The surface that the binder covers is crowded with charge: a loop where acidic and basic side chains alternate, flanked by strand residues that include acids and a tyrosine, and by lysines and arginines on nearby helices. It belongs to 2-amino-4-hydroxy-6-hydroxymethyldihydropteridine diphosphokinase from Bacteroidales, an enzyme of folate synthesis; the sequence shown may be one domain of it. The binder is an antibody Fv, a heavy-chain and a light-chain variable domain. Every structure and every binding effect described here is computed; none is a laboratory measurement.

Target: MKVIVSLGSNKNQIENIEIAEKELKTFFSAIRFSTTQYTGDGYYNAVGVGETALSYDELRLHAKSLEKRLGRTDDRETIPIDVDILEQNGHCHKPEDMAREYNIILLKELE
Starting binder: VH: EVQLVESGGGLVQPGGSLRLSCAASGFTLSDYWMHWVRQAPGKGLEWVASIRPDKDITSYADSVKGRFTISADTSKNTAYLQMNSLRAEDTAVYYCAREGEEGYKVLGFYYWGQGTLVTVSS VL: DIQMTQSPSSLSASVGDRVTITCRASQSIRYSLAWYQQKPGKAPKLLIYSASKLQSGVPSRFSGSRSGTDFTLTISSLQPEDFATYYCQQTSKSPGTFGQGTKVEIK

Computed backbone of the complex, before any changes:
């Protein structure tokens, strides 16, 4: 079933996004990622579209573990990595994120 | 439509306990930063606690650390503020709030509940 | 904690006046600054986020700006519904601290 994932970082941005993409590939039967683009305010972003047998909760657990390992804290200014499940199996968990211009543009790369 | 409704406020004696609830509708609460902000009578806004349930992050103001606990129950789509060892200076209207979502940008608190009054008095 | 020093604590103004309220952060918060309006008995209303971004539905007479750690809320032409208390808040680090507030009164 189709899953849409967003990646973002404002610290070691390209390196951290590459690490996250590599780890995400281990949880998906197939996943493709957009290019990694500067989206303003110090952030780089990428999106992924893929398929997995994991539930939403299982994916979130993996995302949370990855974010902690890369140094995510309650610091709102420094985001080493942010891994969000935007949509899974037709259900949109993050409708505001899905509507963001940079995500729309990046997702078009994967059509 | 996003809605937040606080409940659980009331009169309590110093040293007592109270649990506030913030019932959310129109979104999945565990996917967002949720906050408690209080306002003592005639005073300004004071941030109290925050939670991002899906990322397992909580934080507290120094004035409440060790006494207050923020939590979330995903099955009820509800955030809680457990307040123990209450003091007269904890008397305030307590608001719950959710951030506006704009990816990774630091946003303000766009959605607020109506507030619930906590009075700590002998 | 990051201290937010808001000034003035109150001001008196007439309809049509240009009003300026300032906040200073005790350390760099980049653009992570929000402005709120609050009327008696009501929850605060978000006006500005990211220092200068106008929230949807907020009149264009409100604007925000940044110079280093100094932040300004400007009301270009004060309207009767703008008499309220205004707060800044840093949103950079926990705790997300608020300024002390500025009460804008009619005079």
């Amino acid at each position: 079933m189709k899953v849409i994932v967003s990646l973002g970082s404002n610290k070691n941005q390209i390196e951290n996004i590459e690490i996250a993409e590599k780890e995400l590939k281990t949880f998906f039967s197939a996943i493709r990622f957009s290019t990694t683009q500067y989206t303003g305010d110090g952030y780089y972003n990428a999106v992924g579209v893929g398929e997995t047998a994991l539930s939403y909760d299982e994916l979130r657990l993996h995302a949370k573990s990855l974010e902690k390992r890369l140094g995510r804290t309650d610091d709102r200014e420094t985001i080493p990595i942010d891994v969000d499940i935007l949509e899974q199996n037709g259900h949109c968990h993050k409708p505001e994120d899905m509507a963001r211009e940079y995500n729309i543009i990046l997702l078009k790369e994967l059509e | 439509e996003v809605q937040l409704v606080e409940s659980g406020g009331g009169l309590v004696q110093p040293g007592g306990s109270l649990r506030l609830s913030c019932a959310a509708s129109g979104f999945t609460l565990s996917d967002y930063w949720m906050h408690w902000v209080r306002q003592a009578p005639g005073k300004g806004l004071e941030w109290v606690a925050s939670i991002r349930p899906d990322k397992d992050i909580t934080s507290y103001a120094d004035s409440v650390k060790g006494r207050f606990t923020i939590s979330a129950d995903t099955s009820k789509n509800t955030a809680y503020l457990q307040m123990n060892s209450l003091r007269a200076e904890d008397t305030a209207v307590y608001y719950c709030a959710r951030e506006g979502e704009e990816g990774y940008k630091v946003l303000g608190f766009y959605y607020w509940g109506q507030g619930t009054l906590v009075t700590v008095s002998s | 904690d990051i201290q937010m020093t808001q000034s003035p604590s109150s001001l008196s103004a007439s309809v049509g006046d240009r009003v300026t309220i300032t906040c200073r952060a005790s350390q760099s918060i980049r653009y992570s600054l929000a402005w709120y309006q609050q009327k008696p008995g009501k929850a605060p209303k978000l006006l500005i986020y990211s220092a200068s971004k106008l929230q949807s539905g907020v009149p264009s007479r409100f604007s925000g700006s940044r110079s280093g750690t100094d932040f300004t809320l400007t009301i270009s032409s004060l309207q009767p519904e703008d008499f309220a208390t205004y707060y800044c808040q840093q949103t950079s680090k926990s705790p997300g601290t608020f300024g002390q507030g500025t009460k804008v009164e009619i005079k």

Numbering runs sequentially along each chain as shown. Each trial changes the incumbent, the best design so far, which at first is the starting binder.

### Trial 1: heavy-chain 54 and light-chain 92

True or false: heavy-chain Asp54Gln with light-chain Ser92Tyr makes the incumbent a weaker binder of the target. Asp54, in CDR-H2, sits near target Asp84, a like charge. Ser92, in CDR-L3, rests against target Glu77.

Prediction: True, and by a large margin; the incumbent stays. The model places neither new residue reliably. Removing the charge of Asp54 ought to ease repulsion from Asp84, so the known contacts do not explain the drop.

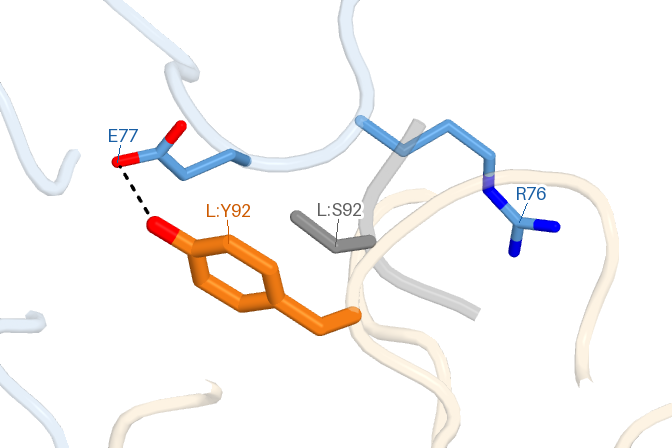
Light-chain Ser92Tyr near target Arg76 and Glu77, with the old side chain gray, the new one orange and target residues blue. Throughout, dashed lines are the polar contacts of just the one model drawn; the text goes by what most predictions agree on, which may be fewer bonds.

### Trial 2: heavy-chain 99 and 103

I hope you don't mind my asking, but do heavy-chain Glu99Leu and Gly103Leu together reduce how well the binder holds onto the target? Both sit in CDR-H3. Glu99 forms a salt bridge with target Arg76, while Gly103 only grazes target Arg100.

Prediction: Yes, the hold is greatly reduced, and the incumbent stays. No trustworthy new contacts can be read. A likely factor is that leucine has no charge to pair with Arg76, though the two replacements are not separated.

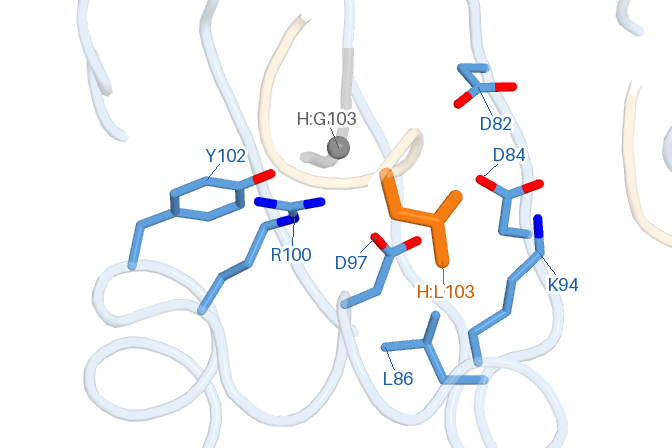
Heavy-chain Gly103Leu, laid onto the earlier design's pose, near target Asp97, Arg100 and Tyr102.

### Trial 3: heavy-chain 106 and light-chain 93

What happens to affinity for the target when heavy-chain Val106Pro and light-chain Lys93Leu are introduced? Val106, in CDR-H3, lies against target Arg76. Lys93, in CDR-L3, forms a salt bridge with target Asp75.

Prediction: Affinity falls, and the incumbent stays. Pro106 has only a glancing contact with Arg76, and Leu93 with Asp75 and Glu77. Heavy-chain Glu101 gains contacts with target Lys94 and Glu96, but heavy-chain Lys55 loses its salt bridge with target Asp84. Losing two charge pairs at once probably contributes.

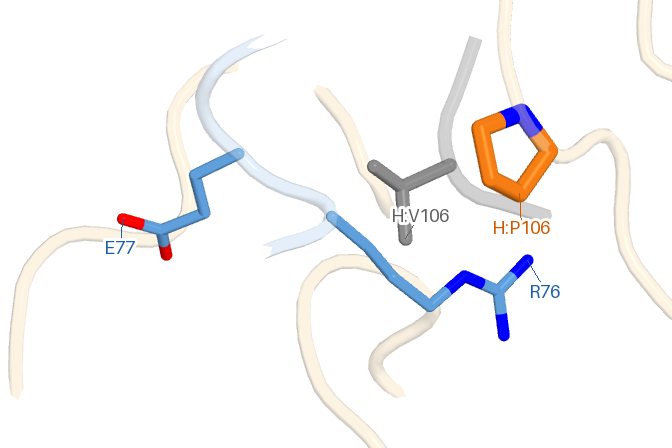
Heavy-chain Val106Pro near target Arg76 and Glu77.

### Trial 4: heavy-chain 31 and 57

Should heavy-chain Asp31Gly plus Ile57Gln go into the affinity-maturation round? Asp31, in CDR-H1, forms a salt bridge with target Arg60, hydrogen-bonds to Tyr56 and meets Lys94 through its backbone. Ile57, in CDR-H2, lies against target Thr73 and Asp74.

Prediction: Optional; binding seems unaffected, and the incumbent stays. Gly31 keeps the backbone hydrogen bond to Lys94, and Gln57 skims Arg72. Heavy-chain Asp56 now pairs with Arg60 instead of Lys68, and light-chain Lys53 pairs with target Asp41. These new charge pairs may offset what is lost.

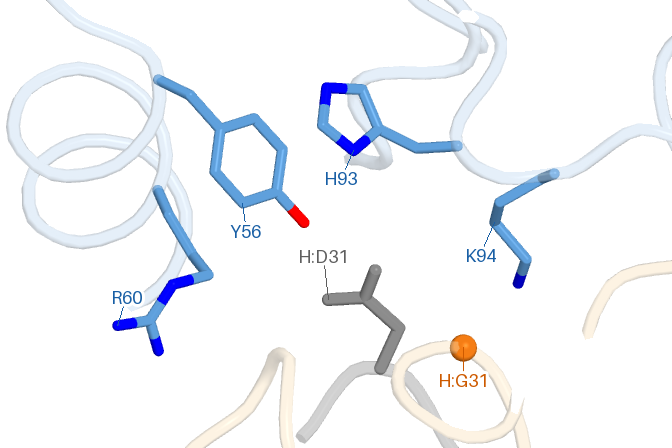
Heavy-chain Asp31Gly near target Tyr56, Arg60 and Lys94.

### Trial 5: heavy-chain 56 and 104

Is the variant with heavy-chain Asp56Thr and Tyr104Phe a poorer binder of the target than the incumbent? Asp56, in CDR-H2, forms a salt bridge with target Lys68. Tyr104, in CDR-H3, packs against Gly8, Tyr43, Asn45 and Asp82, and hydrogen-bonds to Asn45 and, through its backbone, to Tyr43.

Prediction: Yes, a poorer binder, and the incumbent stays. The new contacts are too uncertain to read. Both replacements remove polar function: threonine carries no charge for Lys68, and the phenylalanine side chain cannot hydrogen-bond to Asn45. Either loss, or both, may matter.

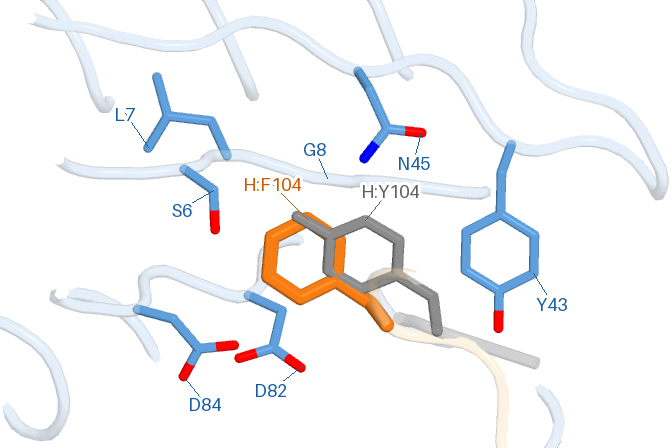
Heavy-chain Tyr104Phe near target Tyr43, Asn45 and Asp82.

### Trial 6: heavy-chain 31 and 54

What happens to binding of the target when the binder carries heavy-chain Asp31Ile and Asp54Glu? As before, Asp31 pairs with target Arg60 and touches Tyr56 and Lys94, while Asp54 sits near the like charge of Asp84.

Prediction: Binding probably stays level, and the incumbent stays. Ile31 still lies against Lys94. Glu54 forms a salt bridge with Lys94 and contacts Arg60, while remaining close to Asp84. Its new charge pair may make up for the one lost at position 31.

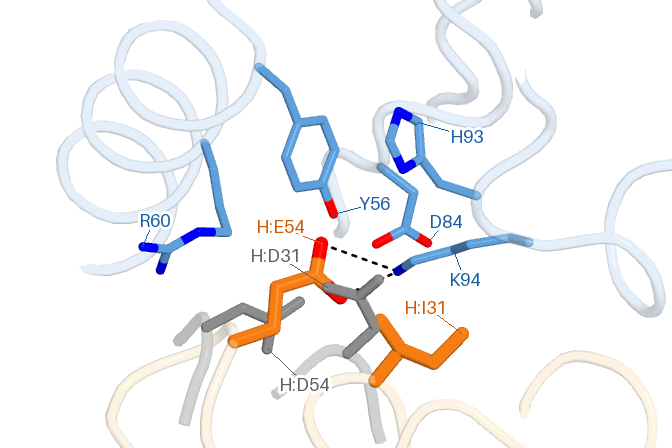
Heavy-chain Asp31Ile and Asp54Glu near target Arg60, Asp84 and Lys94.

### Trial 7: heavy-chain 104 and light-chain 93

True or false: heavy-chain Tyr104Ser with light-chain Lys93His makes the incumbent a weaker binder. Tyr104 packs around target Tyr43 and Asn45 and hydrogen-bonds to both; Lys93 forms its salt bridge with Asp75.

Prediction: False; binding barely shifts, and the incumbent stays. Ser104 hydrogen-bonds to target Arg72 and Asp82, whereas His93 merely brushes Glu77. Serine is small but polar, so its new hydrogen bonds may compensate for the lost packing.

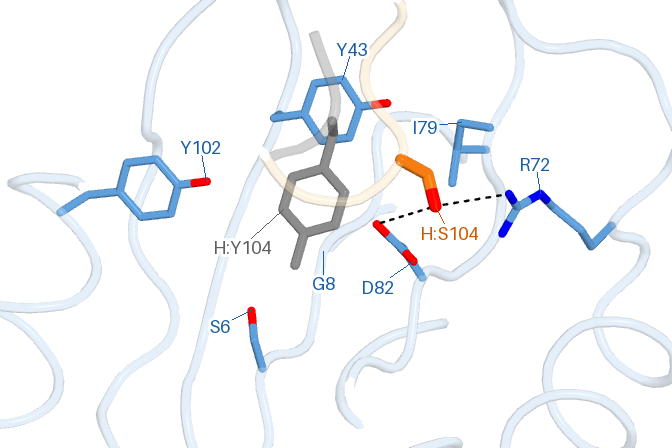
Heavy-chain Tyr104Ser near target Tyr43, Arg72 and Asp82.

### Trial 8: heavy-chain 101 and light-chain 30

Would heavy-chain Glu101Lys and light-chain Arg30Gly, if you'll forgive the question, reduce the binder's hold on the target? Glu101, in CDR-H3, lies against target Glu96 and near the like charge of Asp97. Arg30, in CDR-L1, forms a salt bridge with target Glu77.

Prediction: No, the hold is unaffected, and the incumbent stays. Lys101 touches Asp97 only lightly, and Gly30 has no lasting contact. Relief of the repulsion around Glu101 may balance the salt bridge lost at Arg30.

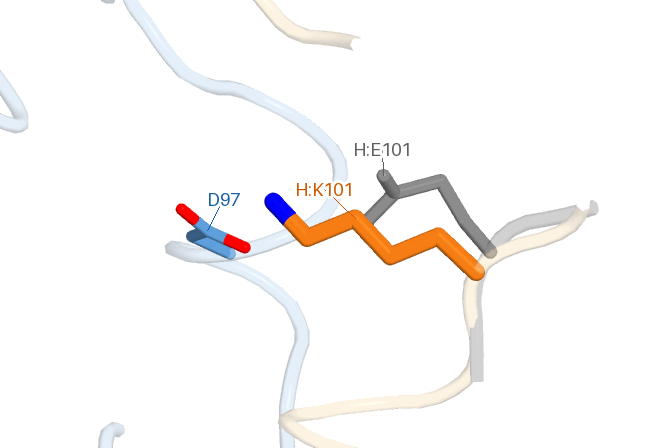
Heavy-chain Glu101Lys near target Asp97, with the old binder laid onto the new pose.

### Trial 9: heavy-chain 54 and 99

What happens to affinity for the target when heavy-chain Asp54Ser and Glu99Phe are introduced? Asp54 sits near target Asp84, and Glu99 holds its salt bridge with Arg76.

Prediction: Affinity falls sharply, and the incumbent stays. Neither new residue can be placed with confidence. Phenylalanine, like leucine before it, cannot pair with Arg76 by charge, which is a plausible part of the loss.

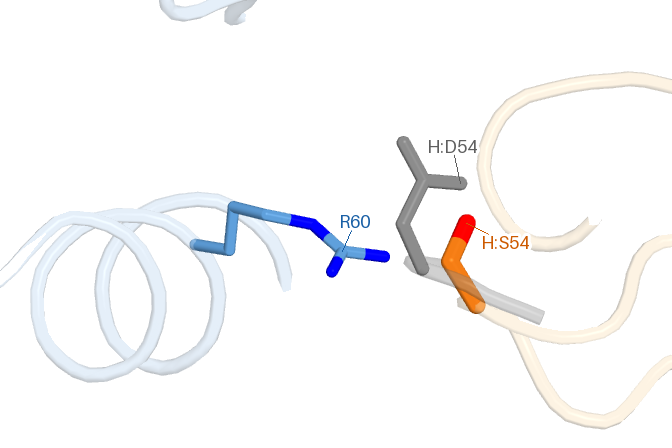
Heavy-chain Asp54Ser near target Arg60.

### Trial 10: heavy-chain 31 and 54

Should heavy-chain Asp31Thr plus Asp54Trp go into the affinity-maturation round? Asp31 pairs with target Arg60 and touches Lys94; Asp54 is close to Asp84.

Prediction: No; the pair seems to undermine binding, and the incumbent stays. The new contacts are unclear. Together the replacements strip two negative charges from a region near basic Arg60 and Lys94, which may be why they cost binding.

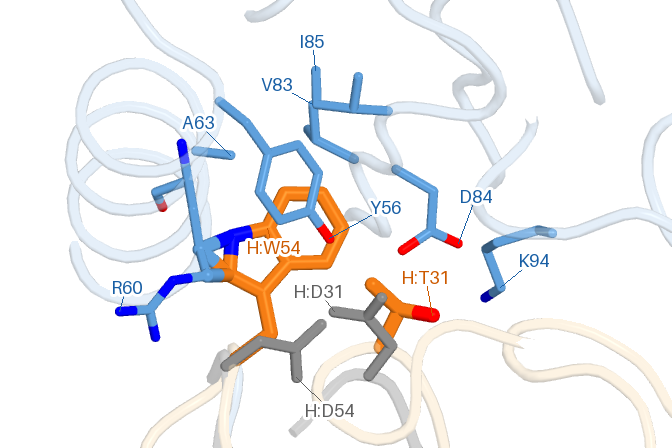
Heavy-chain Asp31Thr and Asp54Trp near target Arg60, Asp84 and Lys94.

### Trial 11: heavy-chain 99 and 104

Is the variant with heavy-chain Glu99Tyr and Tyr104Gln a poorer binder of the target than the incumbent? Glu99 pairs with target Arg76, and Tyr104 packs and hydrogen-bonds around Tyr43 and Asn45.

Prediction: Yes, a far poorer binder, and the incumbent stays. No dependable contacts emerge. Tyrosine is another uncharged residue facing Arg76, so loss of the salt bridge is again a likely contributor; the share due to Gln104 is unknown.

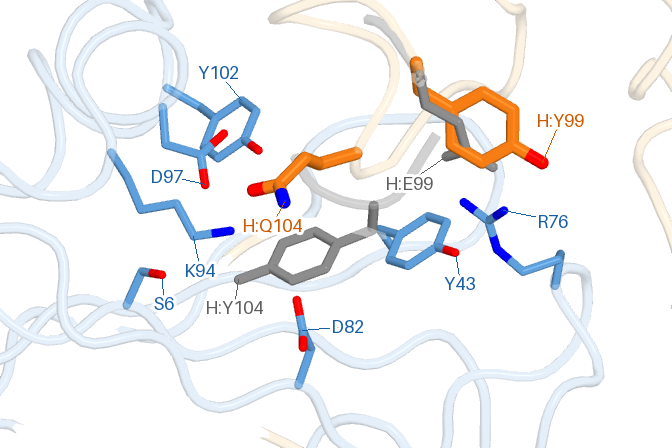
Heavy-chain Glu99Tyr and Tyr104Gln, laid onto the earlier design's pose, near target Tyr43, Arg76 and Asp82.

### Trial 12: heavy-chain 102 and light-chain 93

What happens to binding of the target when the binder carries heavy-chain Glu102Asp and light-chain Lys93Leu? Glu102, in CDR-H3, skirts target Asp97 and Arg100. Lys93 forms its salt bridge with Asp75.

Prediction: Binding probably deteriorates badly, and the incumbent stays. The placement is too uncertain to interpret. Leu93 gives up a charge pair, but so does His93 at no clear cost, so the contacts do not explain the size of this drop.

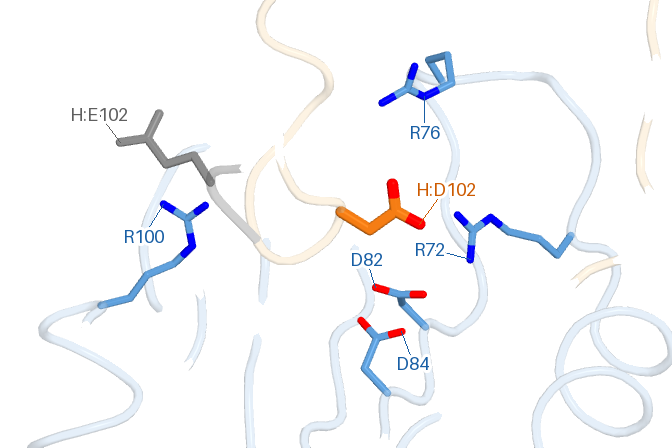
Heavy-chain Glu102Asp, laid onto the earlier design's pose, near target Arg72, Arg76 and Arg100.

### Trial 13: heavy-chain 33 and 104

True or false: heavy-chain Trp33Tyr with Tyr104Arg makes the incumbent a weaker binder. Trp33, in CDR-H1, lies against target Asp74 and Arg76. Tyr104 packs and hydrogen-bonds around Tyr43 and Asn45.

Prediction: False, it becomes a stronger binder. Both replacements are carried forward in a new incumbent. The binder shifts on the target. Tyr33 keeps its contact with Arg76, while Arg104 hydrogen-bonds to Thr39 and Asn45 and packs against Tyr43 and Tyr102. Arginine's length and polarity probably help it make these contacts, though Tyr33 may also contribute.

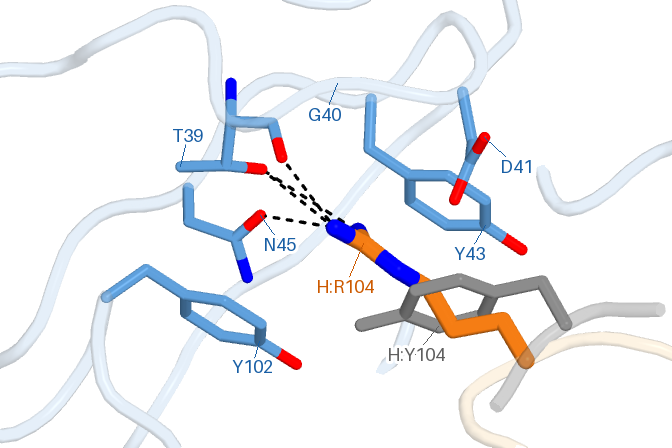
Heavy-chain Tyr104Arg near target Thr39, Tyr43, Asn45 and Tyr102, with the old binder laid onto the new pose.

### Trial 14: heavy-chain 101 and light-chain 92

May I ask whether heavy-chain Glu101Met and light-chain Ser92Leu reduce how well the binder holds onto the target? In this incumbent Glu101 has no steady target contact, and Ser92 hydrogen-bonds to target Glu77.

Prediction: No, the hold becomes firmer, and both replacements join the incumbent. Met101 still touches nothing steadily. Leu92 packs against Asp75 and Glu77 and shares a backbone-to-backbone hydrogen bond with Arg76. Light-chain Arg30 now pairs with Asp75, and heavy-chain Asp56 with Arg60. Leucine's larger side chain probably covers more of the loop than serine can.

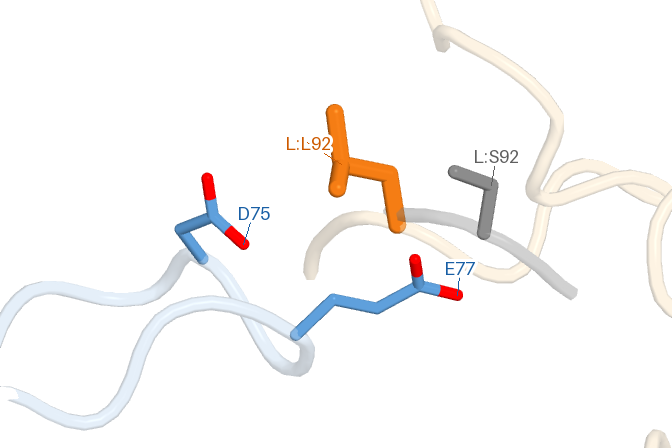
Light-chain Ser92Leu near target Asp75 and Glu77.

### Trial 15: heavy-chain 106 and light-chain 96

What happens to affinity for the target when heavy-chain Val106Pro and light-chain Gly96Leu are introduced? Val106 now only skims target Arg76, and Gly96, in CDR-L3, has no steady contact.

Prediction: Affinity rises, and both replacements are carried forward. Pro106 and Leu96 each pack against Arg76. Heavy-chain Arg104 exchanges its Thr39 contacts for Ser6 and Gly8. The added nonpolar surface beside Arg76 is a likely reason. Val106Pro also appears in trial 3, in a losing pair, so its effect may depend on its surroundings.

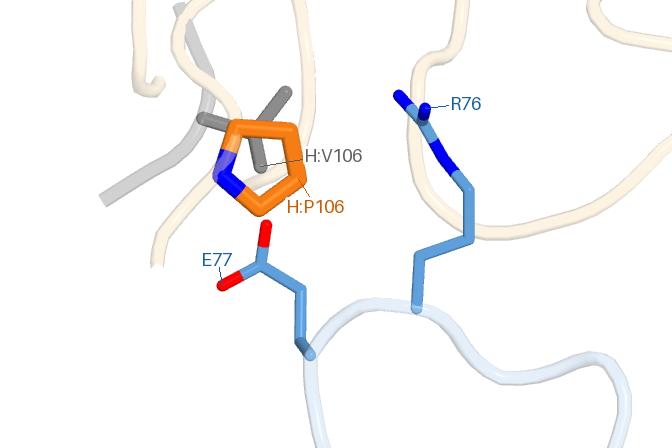
Heavy-chain Val106Pro near target Arg76 and Glu77.

### The best design

The design from trial 15 is the overall best, with predicted binding far stronger than that of the starting binder.

Final binder: VH: EVQLVESGGGLVQPGGSLRLSCAASGFTLSDYYMHWVRQAPGKGLEWVASIRPDKDITSYADSVKGRFTISADTSKNTAYLQMNSLRAEDTAVYYCAREGMEGRKPLGFYYWGQGTLVTVSS VL: DIQMTQSPSSLSASVGDRVTITCRASQSIRYSLAWYQQKPGKAPKLLIYSASKLQSGVPSRFSGSRSGTDFTLTISSLQPEDFATYYCQQTLKSPLTFGQGTKVEIK

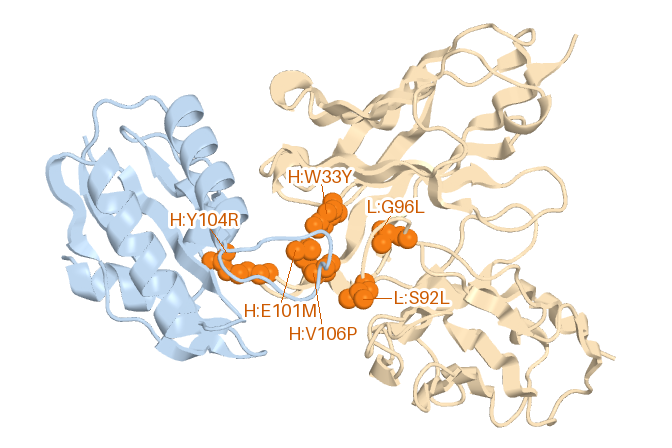
The whole final complex, target pale blue and binder pale orange, with the side chains that differ from the start as orange spheres.

### What this target wants from a binder

The predictions favor matching the target's charges first. Heavy-chain position 99 wants an acid for Arg76: leucine, phenylalanine and tyrosine all appear in badly losing pairs, though never alone. Heavy-chain Lys55, never replaced, pairs with Glu67, Asp82 and Asp84. Heavy-chain 54 seems to prefer an acid, which in the final model pairs with Lys94; glutamate holds level, while glutamine, serine and tryptophan appear only in losing pairs. Asp56 serves Arg60 and Lys64. Position 31 is more forgiving.

Heavy-chain 104 favors a long, basic, polar side chain. In the final model Arg104 pairs with Asp82 and Asp84, hydrogen-bonds to Ser6 and Asn45, and packs against Tyr43. Serine is tolerated there; phenylalanine and glutamine come with losses.

Around Arg76, the predictions favor compact nonpolar cover: Leu92 and Leu96 on the light chain, Pro106 on the heavy chain. Light-chain 93 is best left as lysine, since leucine appears in two losing pairs, although histidine holds level.

What to avoid, then, is an uncharged residue at heavy-chain 99, or stripping acids from the heavy-chain loops that face the target's lysines and arginines. Because replacements are tried in pairs, these remain leanings rather than proofs.